Designing a minibinder against transcription elongation factor GreB

Target, bacterial GreB: MNKEKNYITPKGFKRLQDELHQLARVERPEVTKTVAWAASNGDRSENADYIYGKKRMREIDKRVRFLSSRIELAVVVDPVSVKSEKVQFGATVTIADEEDGEEKTVSIVGVDEINTEKNQISWRSPLGSSLIGKEVGDTILLKVPAGTKSYEIIEIEYVSIE

Starting binder: SSAFFEELQELIAEGKLSKKGADKVWFFYLQAINPEDPEENEEQEEKLQALMKAIMEEEAEDEEDDQ

A model of the two together, with the target as the first chain:
């Protein structure tokens, strides 16, 4: 497996494409017009519209370059198409804390689609990488500030990740 | 980072943050950081510090109510 590849779900890939489109085809042309208008006004070329517009153009160009690179490296993996008894990219995994029995459900996604509110973790994170290759009934150990946590994998599903 | 991991350990040792609270903050950190996007990480670190402060304040209030 090439560590430079950007594994990503279809929805995460579309989000990257949509952001790139919005920045490159919608926002940047609008900011360019604002900067051009501000530059044509002698006294106003040193004002906030010109300064912020030029700053925003640089920010957009940097973000567009980043997004383009991530899209080029992308390897799109649809979670629902994965057929595995083991945890792989795109799995939705339920783990149980062996100390108190508390269950957590996480979905393993690409680094560019991490979402803490949806419990979507990166396959490269300490938790995600510890889960890769494991099966139901396996135990993982995770080093945390308070010590070492032990989790048992109780369910693995390959379902759509929203 | 290892620096943040050590910060959490120190707060536990000082009694300013419970072990459970530190684990919640660390779990959020592990979910929030994209090593490919440093600028997004700055924003997420600000959210992380706000979360940590909120947990520490909530835990302090719980101790006061118990006394």
């Amino acid at each position: 497996m090439n560590k430079e590849k950007n594994y990503i779900t279809p929805k995460g890939f579309k989000r990257l494409q949509d952001e790139l489109h919005q920045l490159a085809r919608v926002e940047r042309p609008e900011v360019t017009k604002t900067v051009a208008w501000a530059a044509s006004n002698g006294d106003r070329s040193e004002n906030a519209d010109y300064i912020y517009g030029k700053k925003r153009m640089r920010e957009i160009d940097k973000r567009v370059r980043f997004l383009s690179s991530r899209i080029e490296l992308a390897v799109v993996v649809d979670p629902v198409s994965v057929k595995s008894e083991k945890v792989q990219f795109g799995a939705t995994v339920t783990i149980a804390d062996e100390e108190d029995g508390e269950e957590k459900t996480v979905s393993i996604v690409g680094v560019d689609e991490i979402n803490t509110e949806k419990n979507q973790i990166s396959w490269r994170s300490p938790l995600g990488s510890s889960l890769i290759g494991k099966e139901v009934g396996d135990t993982i150990l995770l080093k945390v500030p308070a010590g070492t946590k032990s989790y048992e994998i109780i369910e693995i599903e390959y379902v759509s990740i929203e | 980072s290892s620096a943040f991991f050590e910060e959490l350990q120190e707060l536990i040792a000082e009694g300013k943050l419970s072990k459970k609270g530190a684990d919640k903050v660390w779990f959020f950190y592990l979910q929030a950081i994209n090593p490919e996007d440093p600028e997004e990480n700055e924003e997420q670190e600000e959210k992380l510090q706000a979360l940590m402060k909120a947990i520490m304040e909530e835990e302090a209030e719980d101790e006061e109510d118990d006394q």

All structures and binding outcomes here are computed predictions, not measurements.

1. Binder Q9 touches target P145, W26 touches target V144 and P145, N34 hydrogen-bonds to target V111 and D112, and E36 forms salt bridges with target R70 and R124. What comes of changing Q to F at position 9, W to V at 26, N to F at 34 and E to I at 36? A large reduction in predicted binding, so the start remains the working design. The candidate cannot be placed reliably on GreB. Losing both aromatic packing and polar bonds may explain this, though no substitution can be singled out.

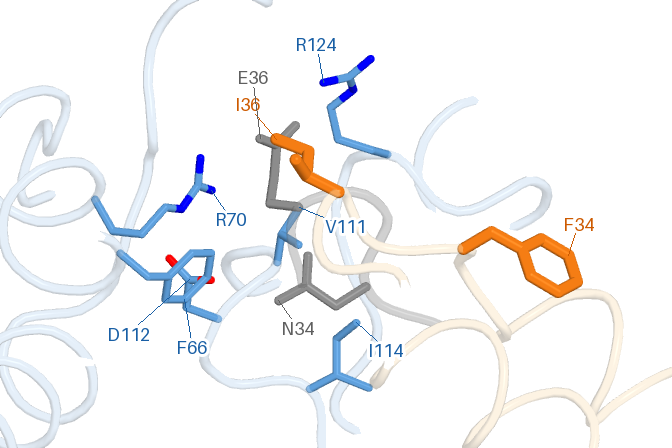
E to I at 36 and N to F at 34, with old side chains gray, new ones orange and target residues, including R70, V111, D112 and R124, blue. These views use one predicted model apiece and draw its polar contacts as dashes; the text counts only contacts that most of the models share.

2. Binder loop residue D37 forms a salt bridge with target R63 and rests against target F66. Would you expect D to N at position 37 to destabilise the complex? No, the complex is likely stabilised, and this becomes the working design. N37 makes no lasting contact, but the binder shifts: its L30 backbone now hydrogen-bonds to target S125 and L127, and its Q31 backbone to target S122. These bonds plausibly outweigh the losses, which include salt bridges to target D100 and K149.

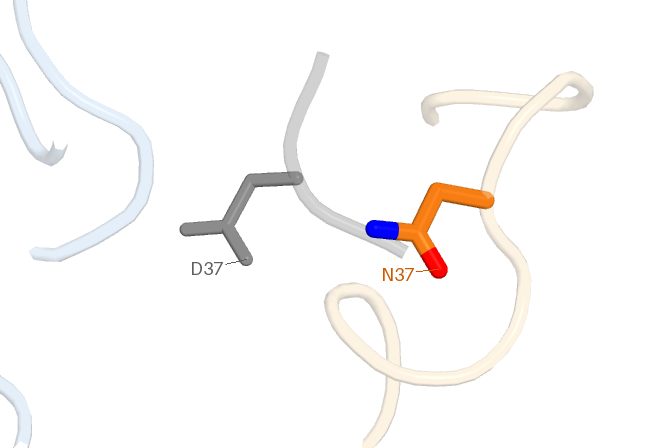
D to N at 37, with the earlier binder overlaid on the candidate's pose.

3. Binder D23, in helix 2, only grazes target P145. Does D to F at position 23 make the binder bind better? Yes, predicted binding goes up, and the substitution is kept. F23 lies against target K104, V144 and K149. A ring probably suits the valine and the lysines' hydrocarbon stems better than a short carboxylate does.

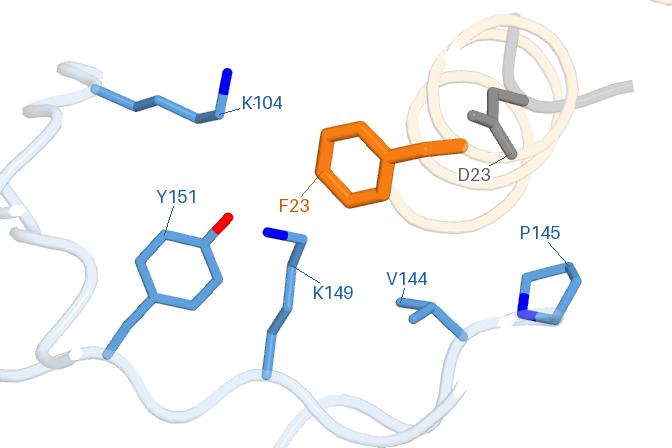
D to F at 23, with target K104, V144, P145 and K149.

4. Binder F28, in helix 2, rests on target T116. Does F to L at position 28 gain or lose affinity? It is predicted to lose affinity, so F28 stays. Leucine still reaches T116, but binder Q31, E40 and Q44 lose their contacts with target T116, V111 and I114, respectively. The larger ring may brace this neighbouring packing.

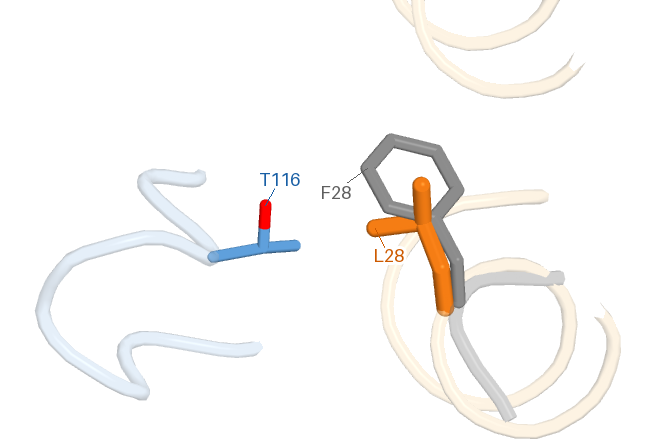
F to L at 28, with target T116.

5. Binder F5, in helix 1, covers target K143, V144 and P145. What should we expect from F to Y at position 5? Binding is likely comparable to that of the working design, which keeps F5. Tyrosine preserves the packing and hydrogen-bonds to the target V144 backbone, while binder I12 leaves target P145 and binder F23 leaves target K104. The gain and losses may offset each other.

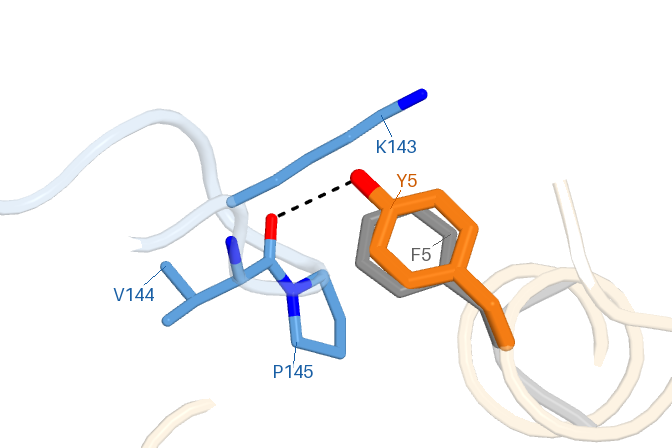
F to Y at 5, with target K143, V144 and P145.

6. Binder Y29, in helix 2, just brushes target P126. What is the outcome of Y to L at position 29? A large reduction in predicted binding, and Y29 is retained. Leucine has no persistent contact, and the binder shifts, gaining contacts at target V111 and A146 but losing hydrogen bonds to target K143 and S125. Tyrosine may support the binding geometry despite touching so little.

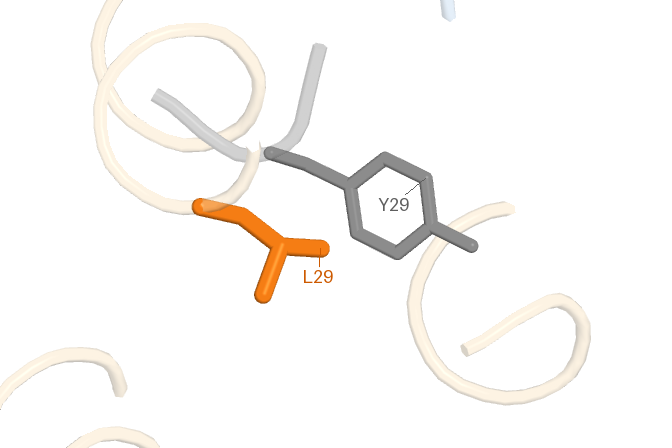
Y to L at binder position 29.

7. Binder L8, in helix 1, sits against target P145. Would you expect L to Q at position 8 to destabilise the complex? Yes, it is likely destabilised greatly, so L8 stays. Glutamine still touches P145. Binder F23 loses target K104, but that also happens harmlessly in candidate 5, so the contacts explain little. Perhaps a polar amide disturbs packing between the binder's helices.

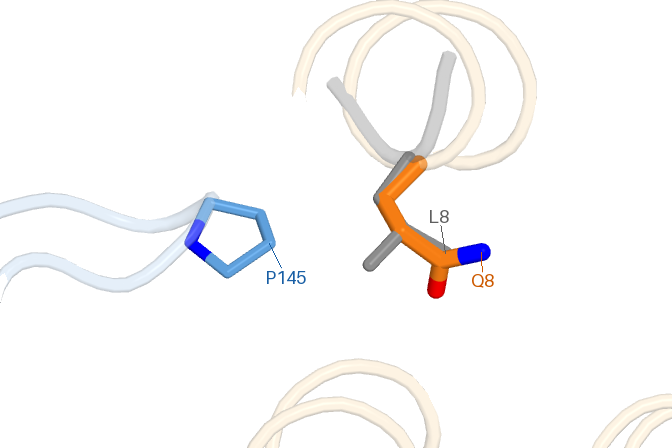
L to Q at 8, with target P145.

8. Binder I12 touches target P145, Q31 meets target T116, I121 and S125, A32 skims target I114, T116 and S125, and D62 has no regular partner. Does combining I to M at position 12, Q to M at 31, A to T at 32 and D to E at 62 improve binding? Yes, predicted binding rises, and all four enter the working design. M12 spans target P145 and A146, M31 keeps the old contacts and has a backbone hydrogen bond with target S122, and T32 settles on target I114. E62 stays free, while binder A22 gains target P145. Fuller nonpolar packing is a plausible reason, but the credit belongs to the set.

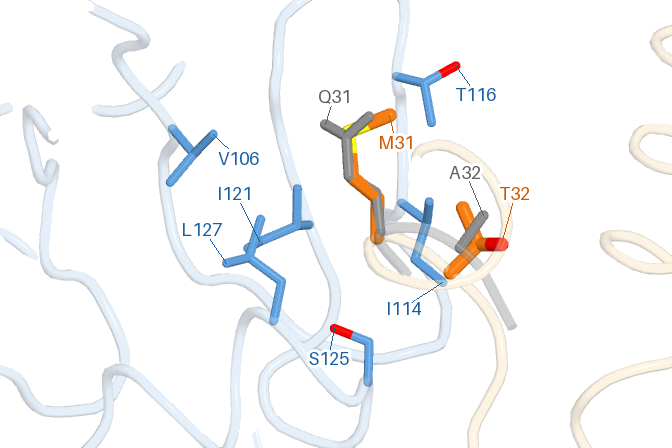
Q to M at 31 and A to T at 32, with target I114, T116, I121 and S125.

9. Binder E39, in helix 3, has no lasting contact with GreB. Does E to Y at position 39 gain or lose affinity? It loses a great deal of predicted affinity and is dropped. No dependable binding arrangement emerges, and the interface contacts do not explain why.

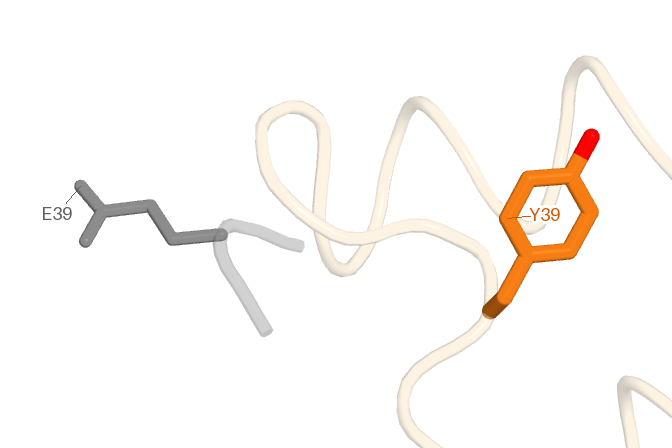
E to Y at 39, with the candidate overlaid on the working design's pose.

10. Binder F5 and W26 engage target K143 through P145, F23 touches target V144 and K149, and L30 lies against target P126 and L142. How should F to A at position 5, F to E at 23, W to K at 26 and L to F at 30 fare together? Binding is likely far weaker, and the working design stands. The candidate finds no convincing placement. Replacing aromatic rings with small or charged groups probably strips the cover from target V144, although the added bulk at binder position 30 could also matter.

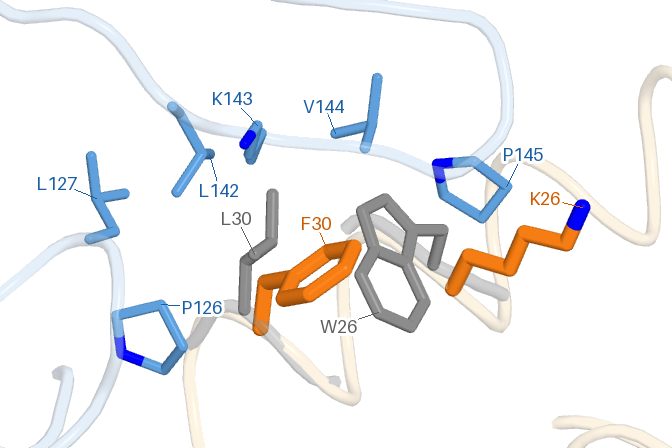
L to F at 30 and W to K at 26, with target P126, L142, V144 and P145.

11. Binder M12 touches target P145 and A146, L17 has no steady partner, N34 leans on target R124, and E36 forms salt bridges with target K3 and R124. What follows from M to V at position 12, L to M at 17, N to P at 34 and E to D at 36? A large reduction in predicted binding, so none is kept. The modelled placement is too uncertain to assign contacts. Proline may distort the loop and shorter side chains may miss their partners, but these effects cannot be separated.

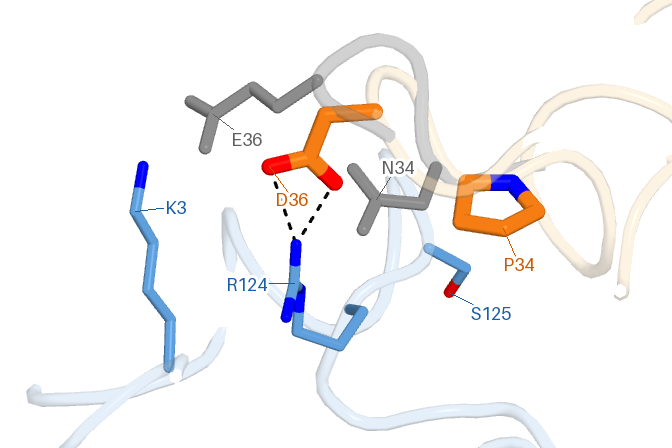
E to D at 36 and N to P at 34, with target K3, R124 and S125.

12. Binder E40, in helix 3, rests against target V111. Would you expect E to Q at position 40 to destabilise the complex? Yes, it is likely destabilised, and E40 remains. Glutamine only skims target R70 and V111. Since the side chains are similar in size, the lost negative charge may matter near target R70 and R124.

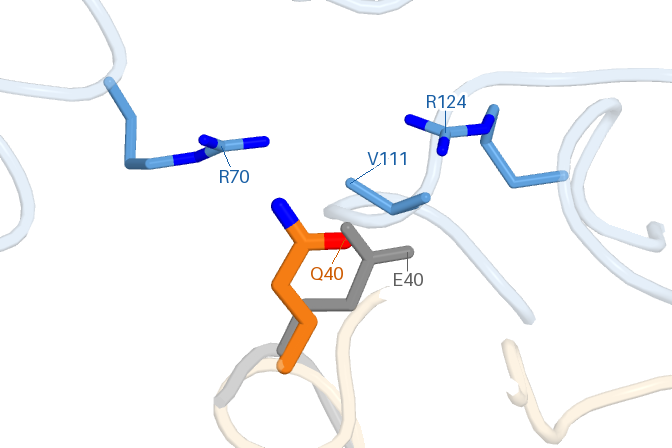
E to Q at 40, with target R70, V111 and R124.

13. Binder E42, also in helix 3, makes no sustained target contact. Does E to A at position 42 improve binding? No, predicted binding stays about the same, and the working design is unchanged. Alanine has no partner either, suggesting that this position contributes little.

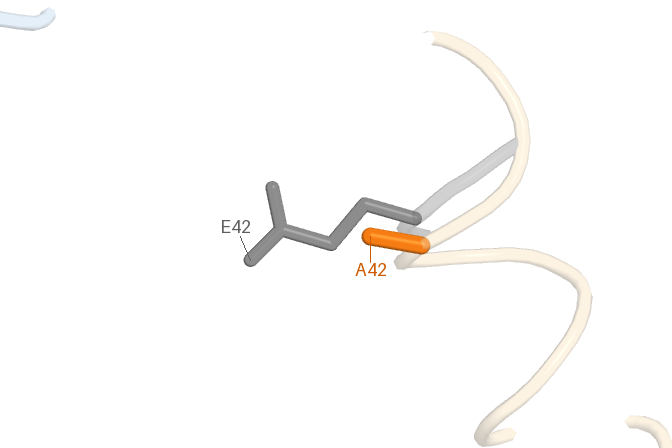
E to A at binder position 42.

14. Binder F23 touches target V144 and K149, and F27 touches target K104 and L127, while binder E57 and D65 lack stable partners. Is affinity gained or lost with F to Y at position 23, F to Q at 27, E to A at 57 and D to A at 65? Neither; predicted affinity is about unchanged, and the set is not adopted. Y23 and Q27 make only glancing contacts, and binder L8 and Q9 leave target P145. In possible compensation, binder Y29 settles against target P126 and binder E40 forms a salt bridge with target R124.

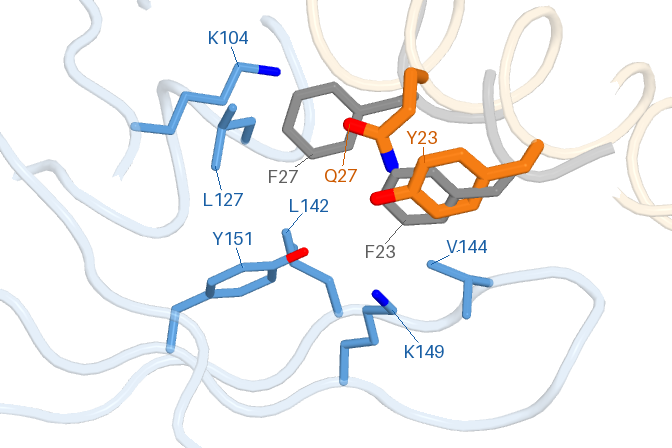
F to Y at 23 and F to Q at 27, with target K104, L127, V144 and K149.

15. Binder F27 touches target K104 and L127, Y29 grazes target P126, L30 fits against target P126 and L142, and N34 meets target R124. What should we expect from F to L at position 27, Y to F at 29, L to F at 30 and N to Y at 34? Binding is likely much impaired, and the candidate is set aside. It has no trustworthy modelled placement. As in candidate 10, F30 might crowd the nearby backbone hydrogen bonds, but it is never tested alone.

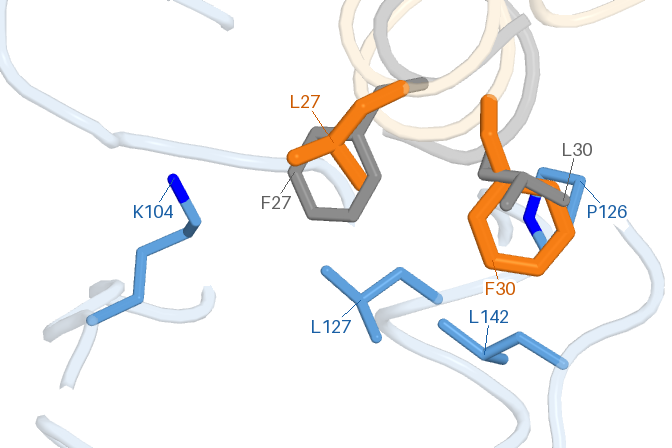
L to F at 30 and F to L at 27, with target K104, P126, L127 and L142.

16. Binder E64, near the end of helix 3, has no regular target partner. What is the outcome of E to A at position 64? No meaningful shift in predicted binding, so E64 stays. Alanine is likewise unengaged, probably because this end lies outside the interface.

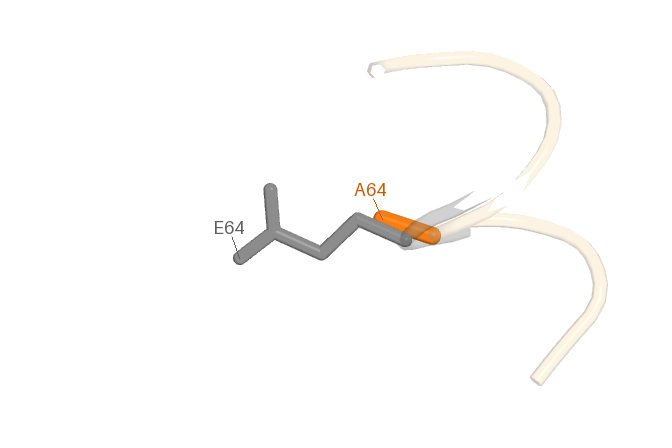
E to A at binder position 64.

17. Binder K19, in helix 2, lies against target A146. Would you expect K to V at position 19 to destabilise the complex? No, stability likely stays about the same, and K19 is retained. Valine hardly reaches A146, which suggests that this contact matters little.

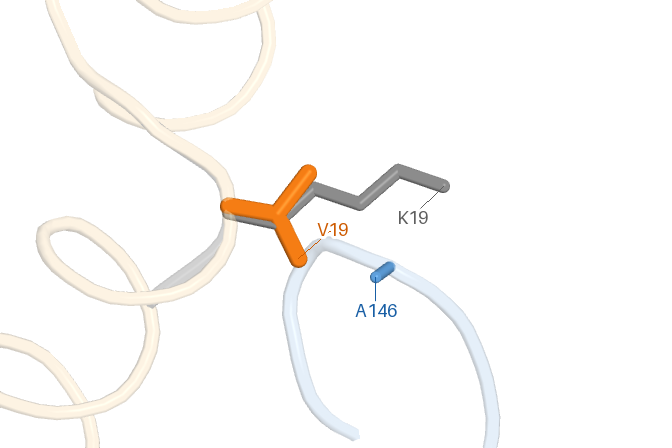
K to V at 19, with target A146.

The best design overall is candidate 8, predicted to bind far better than the start and with a confidently modelled interface. It carries I to M at position 12, D to F at 23, Q to M at 31, A to T at 32, D to N at 37 and D to E at 62.

Final binder: SSAFFEELQELMAEGKLSKKGAFKVWFFYLMTINPENPEENEEQEEKLQALMKAIMEEEAEEEEDDQ

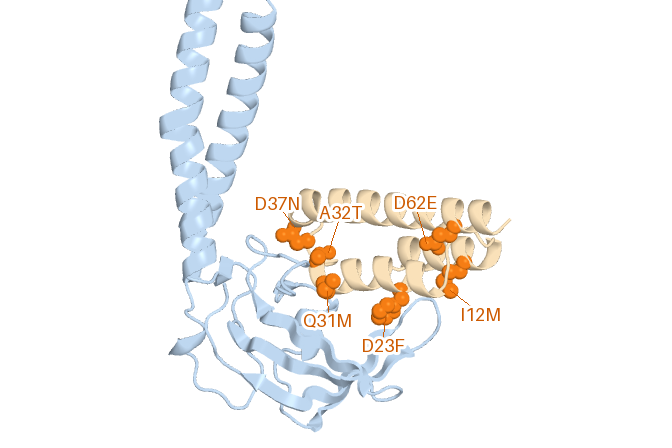
The final complex, with the target pale blue, the binder pale orange and side chains that differ from the start as orange spheres.

The predictions favor a binder that surrounds target V144 and P145 with largely nonpolar side chains: an aromatic ring at position 5, leucine at 8, methionine at 12, phenylalanine at 23 and tryptophan at 26. Further along helix 2, they favor F28, M31 and T32 against target I114, T116 and I121, with the backbone of binder L30 and M31 hydrogen-bonded to target S122, S125 and L127. Beyond that helix, they favor neutral asparagine at 37 but glutamate at 36 and 40, near the target's basic residues. The preferences at binder positions 12, 26, 30, 31, 32 and 36 are less certain because they rest on combined substitutions.

The predictions argue against glutamine at 8 or 40, leucine at 28 or 29, and tyrosine at 39, even though positions 29 and 39 scarcely meet the target. They leave room for change at binder positions 19, 42 and 64.